Student: The lone tryptophan of this carrier domain-containing protein from Pseudoalteromonas luteoviolacea lies in a largely helical site rich in acidic residues. What does an antibody Fv need to bind there?

The target is: MINKEQVTDIVYNAICAYLDVERAELSDTSQLEDEWQLDSTEMVCVAVDMEKELGFKLRGLKFSELETISDVINEVLRIADLHEAQERAAEVV

The starting design is: VH: QVQLVESGGGLVKPGGSLRLSCAASGFTFSSAQMSWVRQAPGKGLEWVGRISKKSSGGTTDYAAPVKGRFTFSRDDSKNTLYLQMSSLKTEDTALYYCTTFFHDEDEDYVLFQYWGQGTLVTVSS VL: DIQMTQSPSSLSASVGDRVTITCRASQSSSNGFNWYQQKPGKAPKFLIYAGRYLAGGVPSRFRGSGSGTDFTLTISSLQPEDFATYYCQQFSRTSWTFGQGTKVEIK

Co-folded model of the target and the binder:
Amino acid sequence: MINKEQVTDIVYNAICAYLDVERAELSDTSQLEDEWQLDSTEMVCVAVDMEKELGFKLRGLKFSELETISDVINEVLRIADLHEAQERAAEVV
Amino acid sequence: QVQLVESGGGLVKPGGSLRLSCAASGFTFSSAQMSWVRQAPGKGLEWVGRISKKSSGGTTDYAAPVKGRFTFSRDDSKNTLYLQMSSLKTEDTALYYCTTFFHDEDEDYVLFQYWGQGTLVTVSS
Amino acid sequence: DIQMTQSPSSLSASVGDRVTITCRASQSSSNGFNWYQQKPGKAPKFLIYAGRYLAGGVPSRFRGSGSGTDFTLTISSLQPEDFATYYCQQFSRTSWTFGQGTKVEIK
Repeated sequence: MINKEQVTDIVYNAICAYLDVERAELSDTSQLEDEWQLDSTEMVCVAVDMEKELGFKLRGLKFSELETISDVINEVLRIADLHEAQERAAEVV
Repeated sequence: QVQLVESGGGLVKPGGSLRLSCAASGFTFSSAQMSWVRQAPGKGLEWVGRISKKSSGGTTDYAAPVKGRFTFSRDDSKNTLYLQMSSLKTEDTALYYCTTFFHDEDEDYVLFQYWGQGTLVTVSS
Repeated sequence: DIQMTQSPSSLSASVGDRVTITCRASQSSSNGFNWYQQKPGKAPKFLIYAGRYLAGGVPSRFRGSGSGTDFTLTISSLQPEDFATYYCQQFSRTSWTFGQGTKVEIK
């Protein structure tokens, strides 16, 4: 089971790697597009890095609807929780 | 249908100037980051630089060989990207492409990249 | 500066062959490793991004693999339209570096 702390680390590491910045330069309230010019197309690259660490696809992630790093964290966590629930349901069947 | 059409290439002497245009259609140009890539005859691909959308500040990044000599600009009302070249050198001789990425959010992680057919710049004495 | 080294520089193959091209970056990249196909007189075609994901409209016979500094493009069953030059690329927001290219020729 993945928790919010693990998701937070995955999100920050992927964004930091893409932007080539240190984690201390970012915060949960950092504006992805307005402050960092990280548009929805570029977020595809970030999502691919997150998928590598998560081990599953981030289905339904819509980057144009996410404004801050905390928005990304919360949405990734929501998708991770759904993935875990679907894995449990598939095991019973 | 996405289309990118470069123009403005030609023969120019070393030290000269030239302005390239890239006319775009089939997508929302004002929302797109744009790039230039060049290819010397018989050689590989070389990145020239990028320009962000104006709502993100219209910021630019240039490859080292062209920094200070090339300037990108965009006119969103005309759906056109510009490359202003100055202090041209023989090593700037290349086919110049404009290119952009596109992502359809209804298709998870499906990324497209569209290219024009290029415009040839020849820098020769 | 990042350097990209492709191997081999060229190869000859027949239709139906499995073709493998490798690329080594001088520095590690976690998310910015792409592959392109280019035919003479044509613009490059985007094939693979992030080392493994197919770009839109790319046939499933193309496969990317690898991580860190070492990446591989595989064509599982070479088709006539696959004879081309292939470029790897390390991609970041502020810097794109292409490999020197690998020419795939008909045997």

Tutor: Every structure and effect on binding here is computed, not measured. Numbering is sequential along each chain. Antibody residues carry VH or VL, and all others are the target's.

Student: The first mutant pairs VL S30E with VL F91N. The serine grazes Ala17, Asp49 and Lys52, while the phenylalanine rests against Tyr18 and Cys45. What happens?

Tutor: Predicted affinity is far lower than for the starting design, and no reliable pose emerges. Losing aromatic packing could hurt, as could adding negative charge near Asp49.

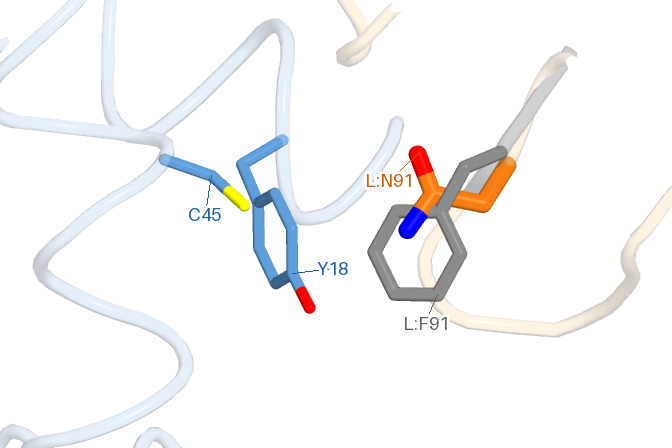
VL F91N is overlaid on the earlier pose by Tyr18 and Cys45, with the old side chain gray, the new one orange and target residues blue. The close-ups each come from a single predicted structure, whose polar contacts are dashed; only those that persist from model to model count as bonds in the text.

Student: What about VH S56R, in CDR-H2, where serine touches Gln37?

Tutor: It is predicted to diminish binding. The arginine cannot be placed with confidence, but a positive charge apparently isn't enough, even against an acidic target.

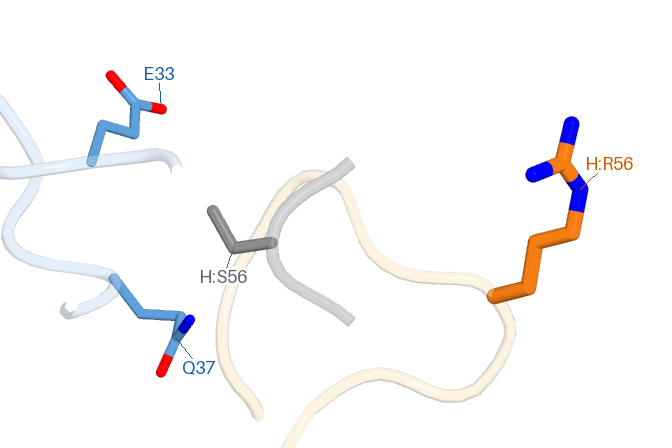
VH S56R is overlaid on the earlier pose near Glu33 and Gln37.

Student: In CDR-H3, VH His103 lies against Thr41 and Val44. How does H103Y fare?

Tutor: Predicted affinity is lower, with no dependable pose. Perhaps the larger ring fits poorly against that helix.

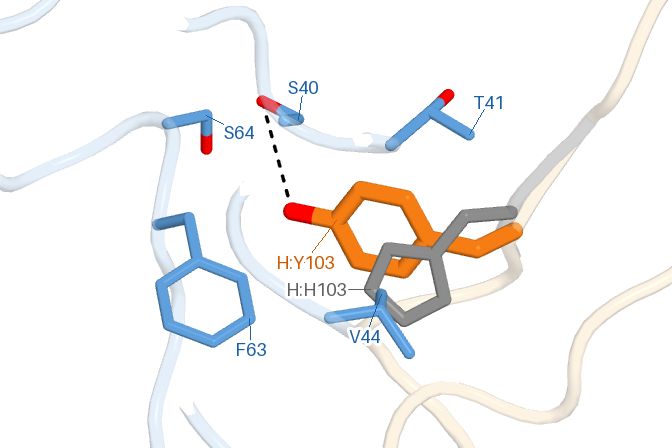
VH H103Y appears with Ser40, Thr41 and Val44.

Student: Back at the serine touching Gln37, what does VH S56K do?

Tutor: Like arginine, lysine is predicted to diminish binding and leaves the pose uncertain. Long, flexible cations seem unsuited here.

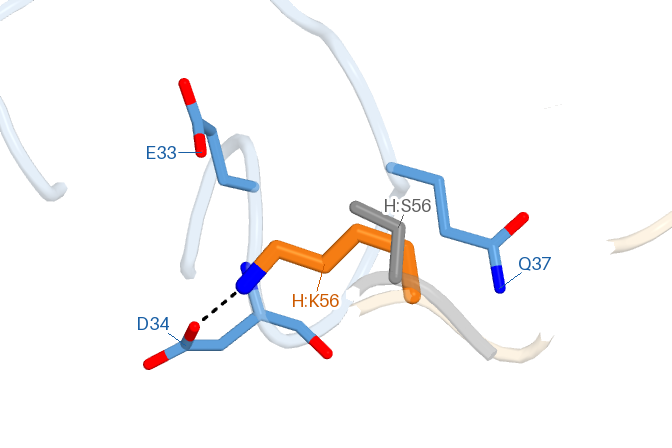
VH S56K is shown near Glu33, Asp34 and Gln37.

Student: Next come VL Y53N and VL R93M. The tyrosine contacts Val48 and hydrogen-bonds to Glu51. The arginine lies on Tyr18, bonds to the Trp36 and Gln37 backbones, and forms a salt bridge with Glu42.

Tutor: The pair has lower predicted affinity and no trustworthy pose. Methionine cannot reproduce arginine's polar network, and asparagine offers Val48 less surface, so either may contribute.

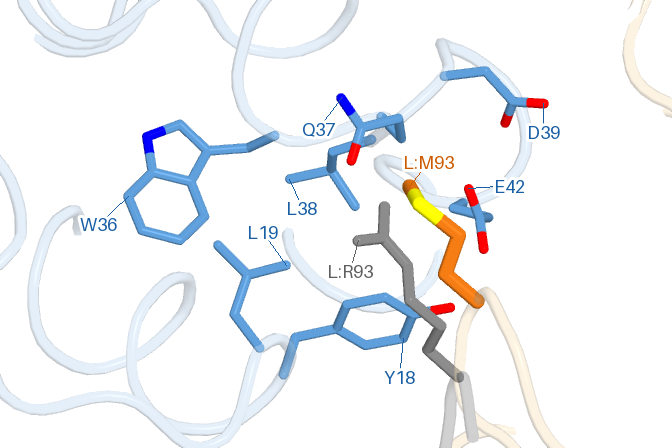
VL R93M is drawn among Tyr18, Trp36, Gln37 and Glu42.

Student: And VH S56L with VL R93G, changing the Gln37 contact and that same network?

Tutor: They are predicted to diminish binding greatly. No convincing complex results, but glycine removes the arginine side chain and may loosen CDR-L3. The leucine's share is unknown.

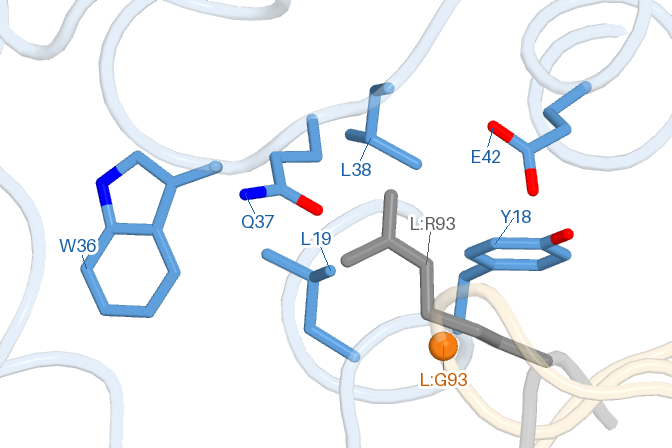
VL R93G is seen with Tyr18, Trp36, Gln37 and Glu42.

Student: Another mutant combines VH S56H and VH D108N. The serine touches Gln37, and the aspartate meets Arg59 and bonds to the Gly60 backbone.

Tutor: Predicted affinity is far higher, making this the best design so far, and both mutations carry forward. VH His56 hydrogen-bonds to Glu33 and the Gln37 backbone, and nestles against Glu33, Gln37 and Asp39. VH Asn108 has no stable contact, and VH Glu105 loses contacts along Lys62 to Ser64, while the VL Gly32 backbone gains a bond to Asp49. A compact ring that donates hydrogen bonds plausibly suits the acidic patch, though removing a negative charge may also help.

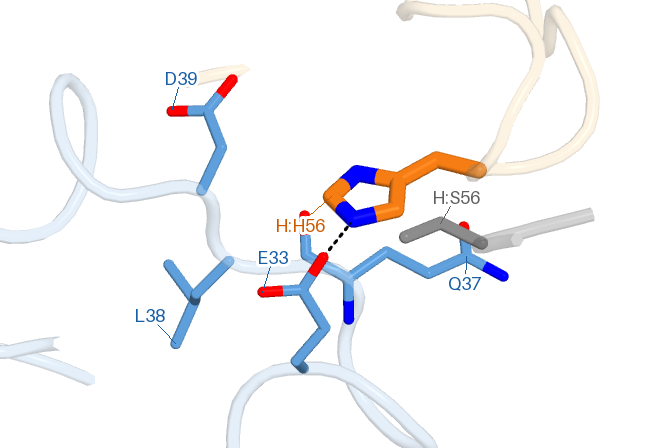
VH S56H is displayed beside Glu33, Gln37 and Asp39.

Student: On that background, VL Ser30 brushes Asn13, Ala17 and Asp49. What comes of S30R?

Tutor: Predicted affinity is essentially unchanged, so the serine stays. Arginine reaches Ala17, forms a salt bridge with Asp20 and bonds to the Val21 backbone. Other residues lose contacts with Leu58, Ala17 and Asp49, which may cancel the gain.

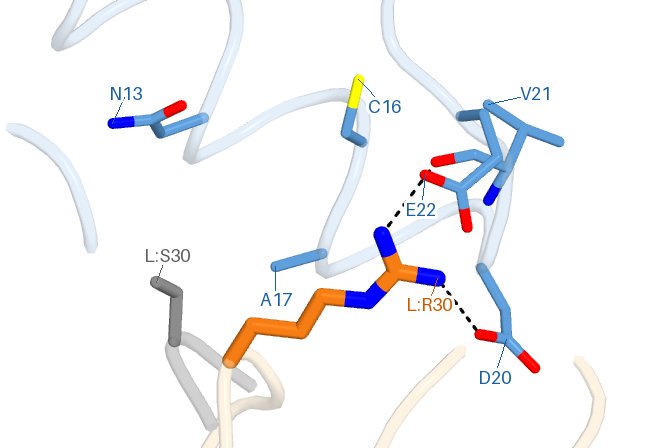
VL S30R is pictured with Ala17, Asp20 and Val21.

Student: How about VL G51Y with VL S92F? The glycine has no regular partner, and the serine sits against Tyr18.

Tutor: Together they are predicted to diminish binding sharply. With no credible pose, I can only suspect that the added rings crowd the loops or the target.

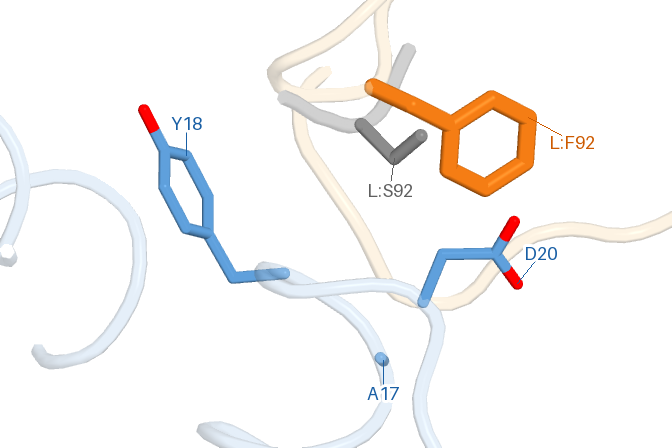
VL S92F appears near Ala17, Tyr18 and Asp20.

Student: Take VH T59H with VL F91H. The threonine skims Gln37, and the phenylalanine covers Tyr18 and Cys45.

Tutor: Predicted affinity is much lower. VH His59 finds no lasting contact, and VL His91 hardly reaches Tyr18 and Cys45. That patch probably prefers a hydrophobic ring, consistent with the earlier asparagine mutant, though neither mutation comes alone.

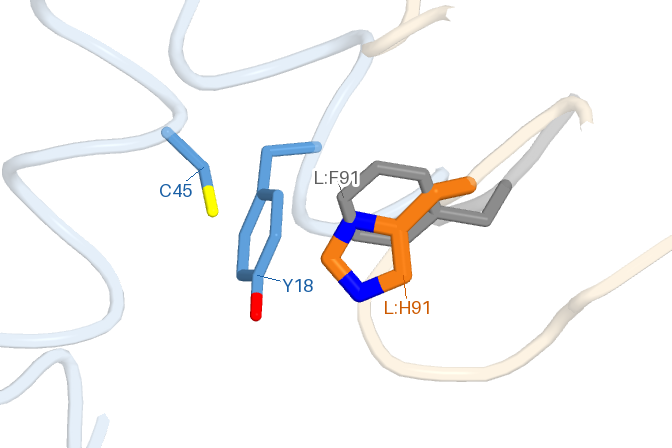
VL F91H is shown with Tyr18 and Cys45.

Student: What of VH H56N with VH E107D? The histidine engages Glu33, Gln37 and Asp39, while the glutamate has no steady partner.

Tutor: This mutant is predicted to diminish binding severely, and its pose is unresolved. Asparagine may fail to replace the ring's packing, or the shorter acid may disturb CDR-H3.

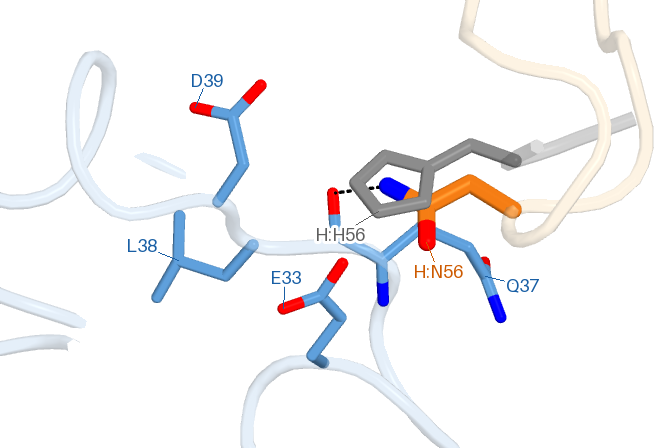
VH H56N is drawn beside Glu33, Gln37 and Asp39.

Student: Then VH H103S with VL Y53K. The histidine now touches Ser40, Thr41 and Val44, and the tyrosine contacts Val48 and Lys57 and bonds to Glu51.

Tutor: Predicted affinity is far lower. Yet the serine hydrogen-bonds to Thr41, and the lysine keeps Val48 while forming a salt bridge with Glu51. New polar links apparently don't repay the packing lost with both rings.

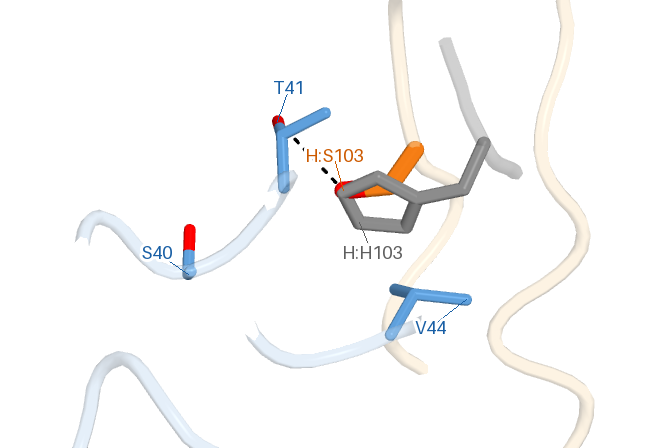
VH H103S is seen against Ser40, Thr41 and Val44.

Student: Suppose the histidine by Glu33 and the unpartnered glutamate both become tyrosine, in VH H56Y and VH E107Y?

Tutor: That is predicted to diminish binding greatly. VH Tyr56 keeps much the same contacts, including the Glu33 bond, and VH Tyr107 makes no stable ones. Contacts shift elsewhere, with losses at Glu42 and Asp49, but they don't clearly explain so large a drop.

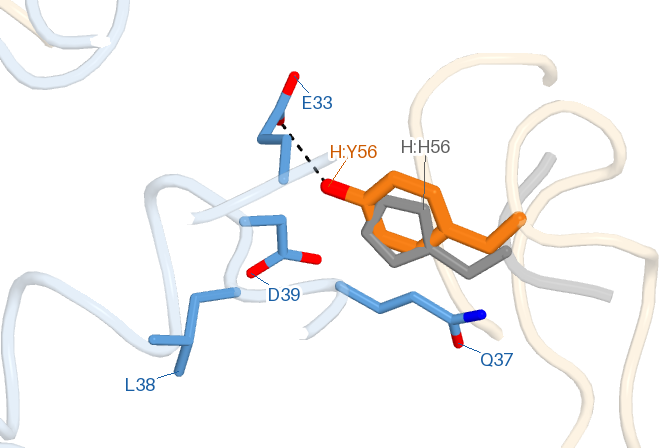
VH H56Y appears with Glu33, Gln37 and Asp39.

Student: VH Phe112, in CDR-H3, has no persistent target contact. What does F112V do?

Tutor: Predicted affinity ends up much lower. Valine has no such contact either, but VH Gln33 loses Glu42, VL Asn31 loses Ala17, and VL Gly32 loses Asp49. The phenylalanine may support the loops from within.

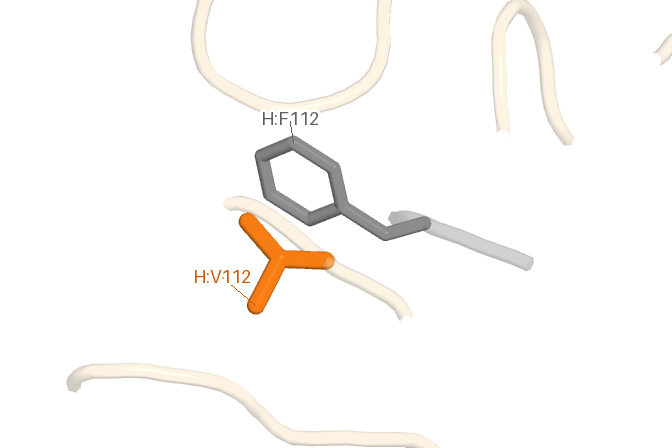
VH F112V is shown with no target residue close enough to draw.

Student: And VL Y53V with VL R93L? The tyrosine meets Val48, Glu51 and Lys57, while the arginine spans Tyr18, Leu19, Trp36, Gln37 and Glu42.

Tutor: They are predicted to diminish binding steeply, leaving no reliable pose. Neither aliphatic side chain can hydrogen-bond, which again suggests that one or both original residues matter.

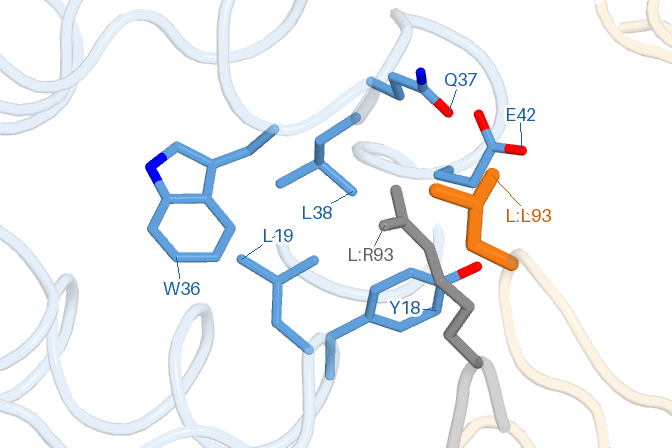
VL R93L is pictured among Tyr18, Trp36, Gln37 and Glu42.

Student: VH Arg50, in CDR-H2, has no consistent contact with the target. How does R50T turn out?

Tutor: Its predicted affinity is far lower. Threonine gains no partner. VH Glu105 recovers contacts along Lys62 to Ser64, but VH Gln33 loses Glu42, VH His56 loses its Gln37 backbone bond, and VL Asn31 loses Ala17. The arginine may organize its neighbours or complement the target's charge from a distance.

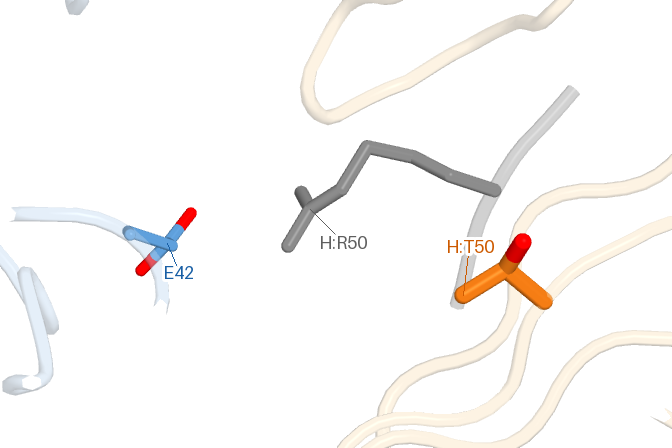
VH R50T is displayed with Glu42.

Student: What about VL S30G and VL S92G? The first serine lightly touches Asn13, Ala17 and Asp49, and the second leans on Tyr18.

Tutor: The combination is predicted to diminish binding greatly. Both glycines only graze the target, and neighbouring CDR-L1 contacts with Ala17 and Asp49 disappear. Extra loop flexibility is a plausible cause.

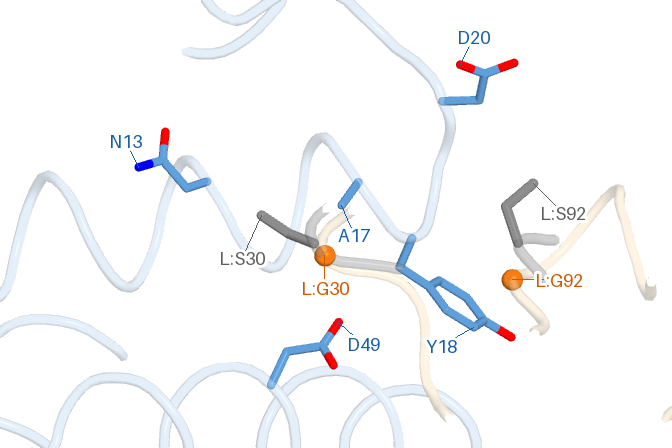
VL S30G and VL S92G appear with Ala17, Tyr18 and Asp49.

Student: In CDR-L1, VL Gly32 bonds to Asp49 through its backbone. What does G32L bring?

Tutor: It is predicted to boost binding and joins the best design so far. Leucine packs against Cys45 and Asp49, and VL Asn31 gains hydrogen bonds to Asp49 while releasing Ala17. VH Lys53 loses its salt bridge with Glu33. The leucine probably fills spare room against the helix and steadies its neighbour.

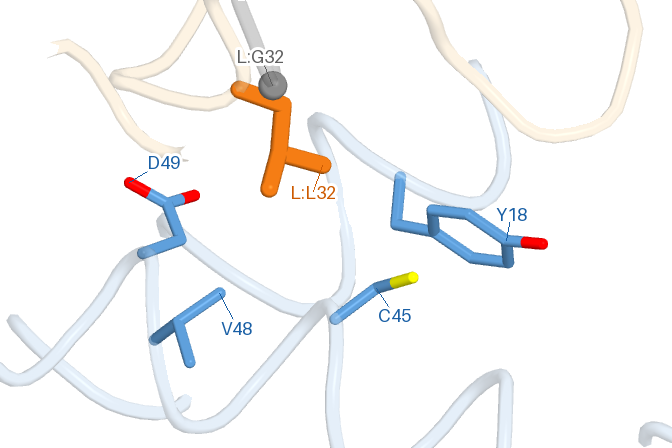
VL G32L is drawn with Tyr18, Cys45, Val48 and Asp49.

Student: Which design is best overall?

Tutor: The one carrying VH S56H, VH D108N and VL G32L. Its predicted affinity is far higher than at the start, and its interface is confidently modelled, with VH Asn108 now bonding to Arg59.

Its sequence is: VH: QVQLVESGGGLVKPGGSLRLSCAASGFTFSSAQMSWVRQAPGKGLEWVGRISKKSHGGTTDYAAPVKGRFTFSRDDSKNTLYLQMSSLKTEDTALYYCTTFFHDEDENYVLFQYWGQGTLVTVSS VL: DIQMTQSPSSLSASVGDRVTITCRASQSSSNLFNWYQQKPGKAPKFLIYAGRYLAGGVPSRFRGSGSGTDFTLTISSLQPEDFATYYCQQFSRTSWTFGQGTKVEIK

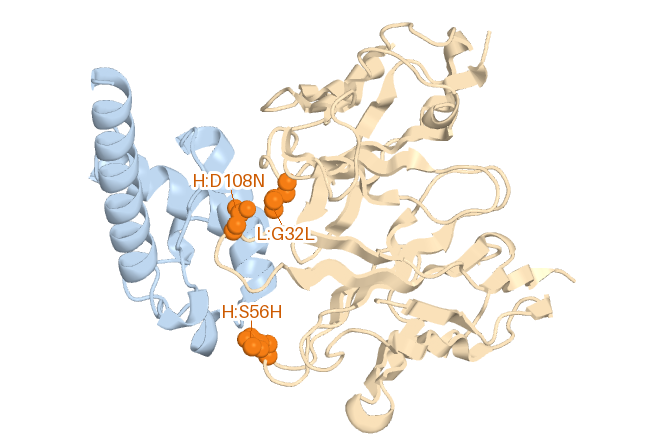
The final complex shows the target in pale blue and the binder in pale orange, with mutated side chains as orange spheres.

Student: So what does this target want from a binder?

Tutor: The predictions favor hydrophobic cover for Tyr18 and Cys45, supplied by VL Phe91 and VL Leu32, with the rings of VH His103 and VL Tyr53 along the helix from Ser40 to Glu51. They favor well-placed hydrogen-bond donors at the acidic residues: VH His56 at Glu33, VL Arg93 at Glu42 and VL Asn31 at Asp49. Several of these preferences rest on paired mutations or contacts alone.

They also favor keeping VH Arg50 and VH Phe112, which seem to act indirectly. They disfavor long cations at VH position 56, tyrosine at VH position 103, paired glycines or added bulky rings at the VL loop positions tried, and trading aromatic packing for isolated polar contacts.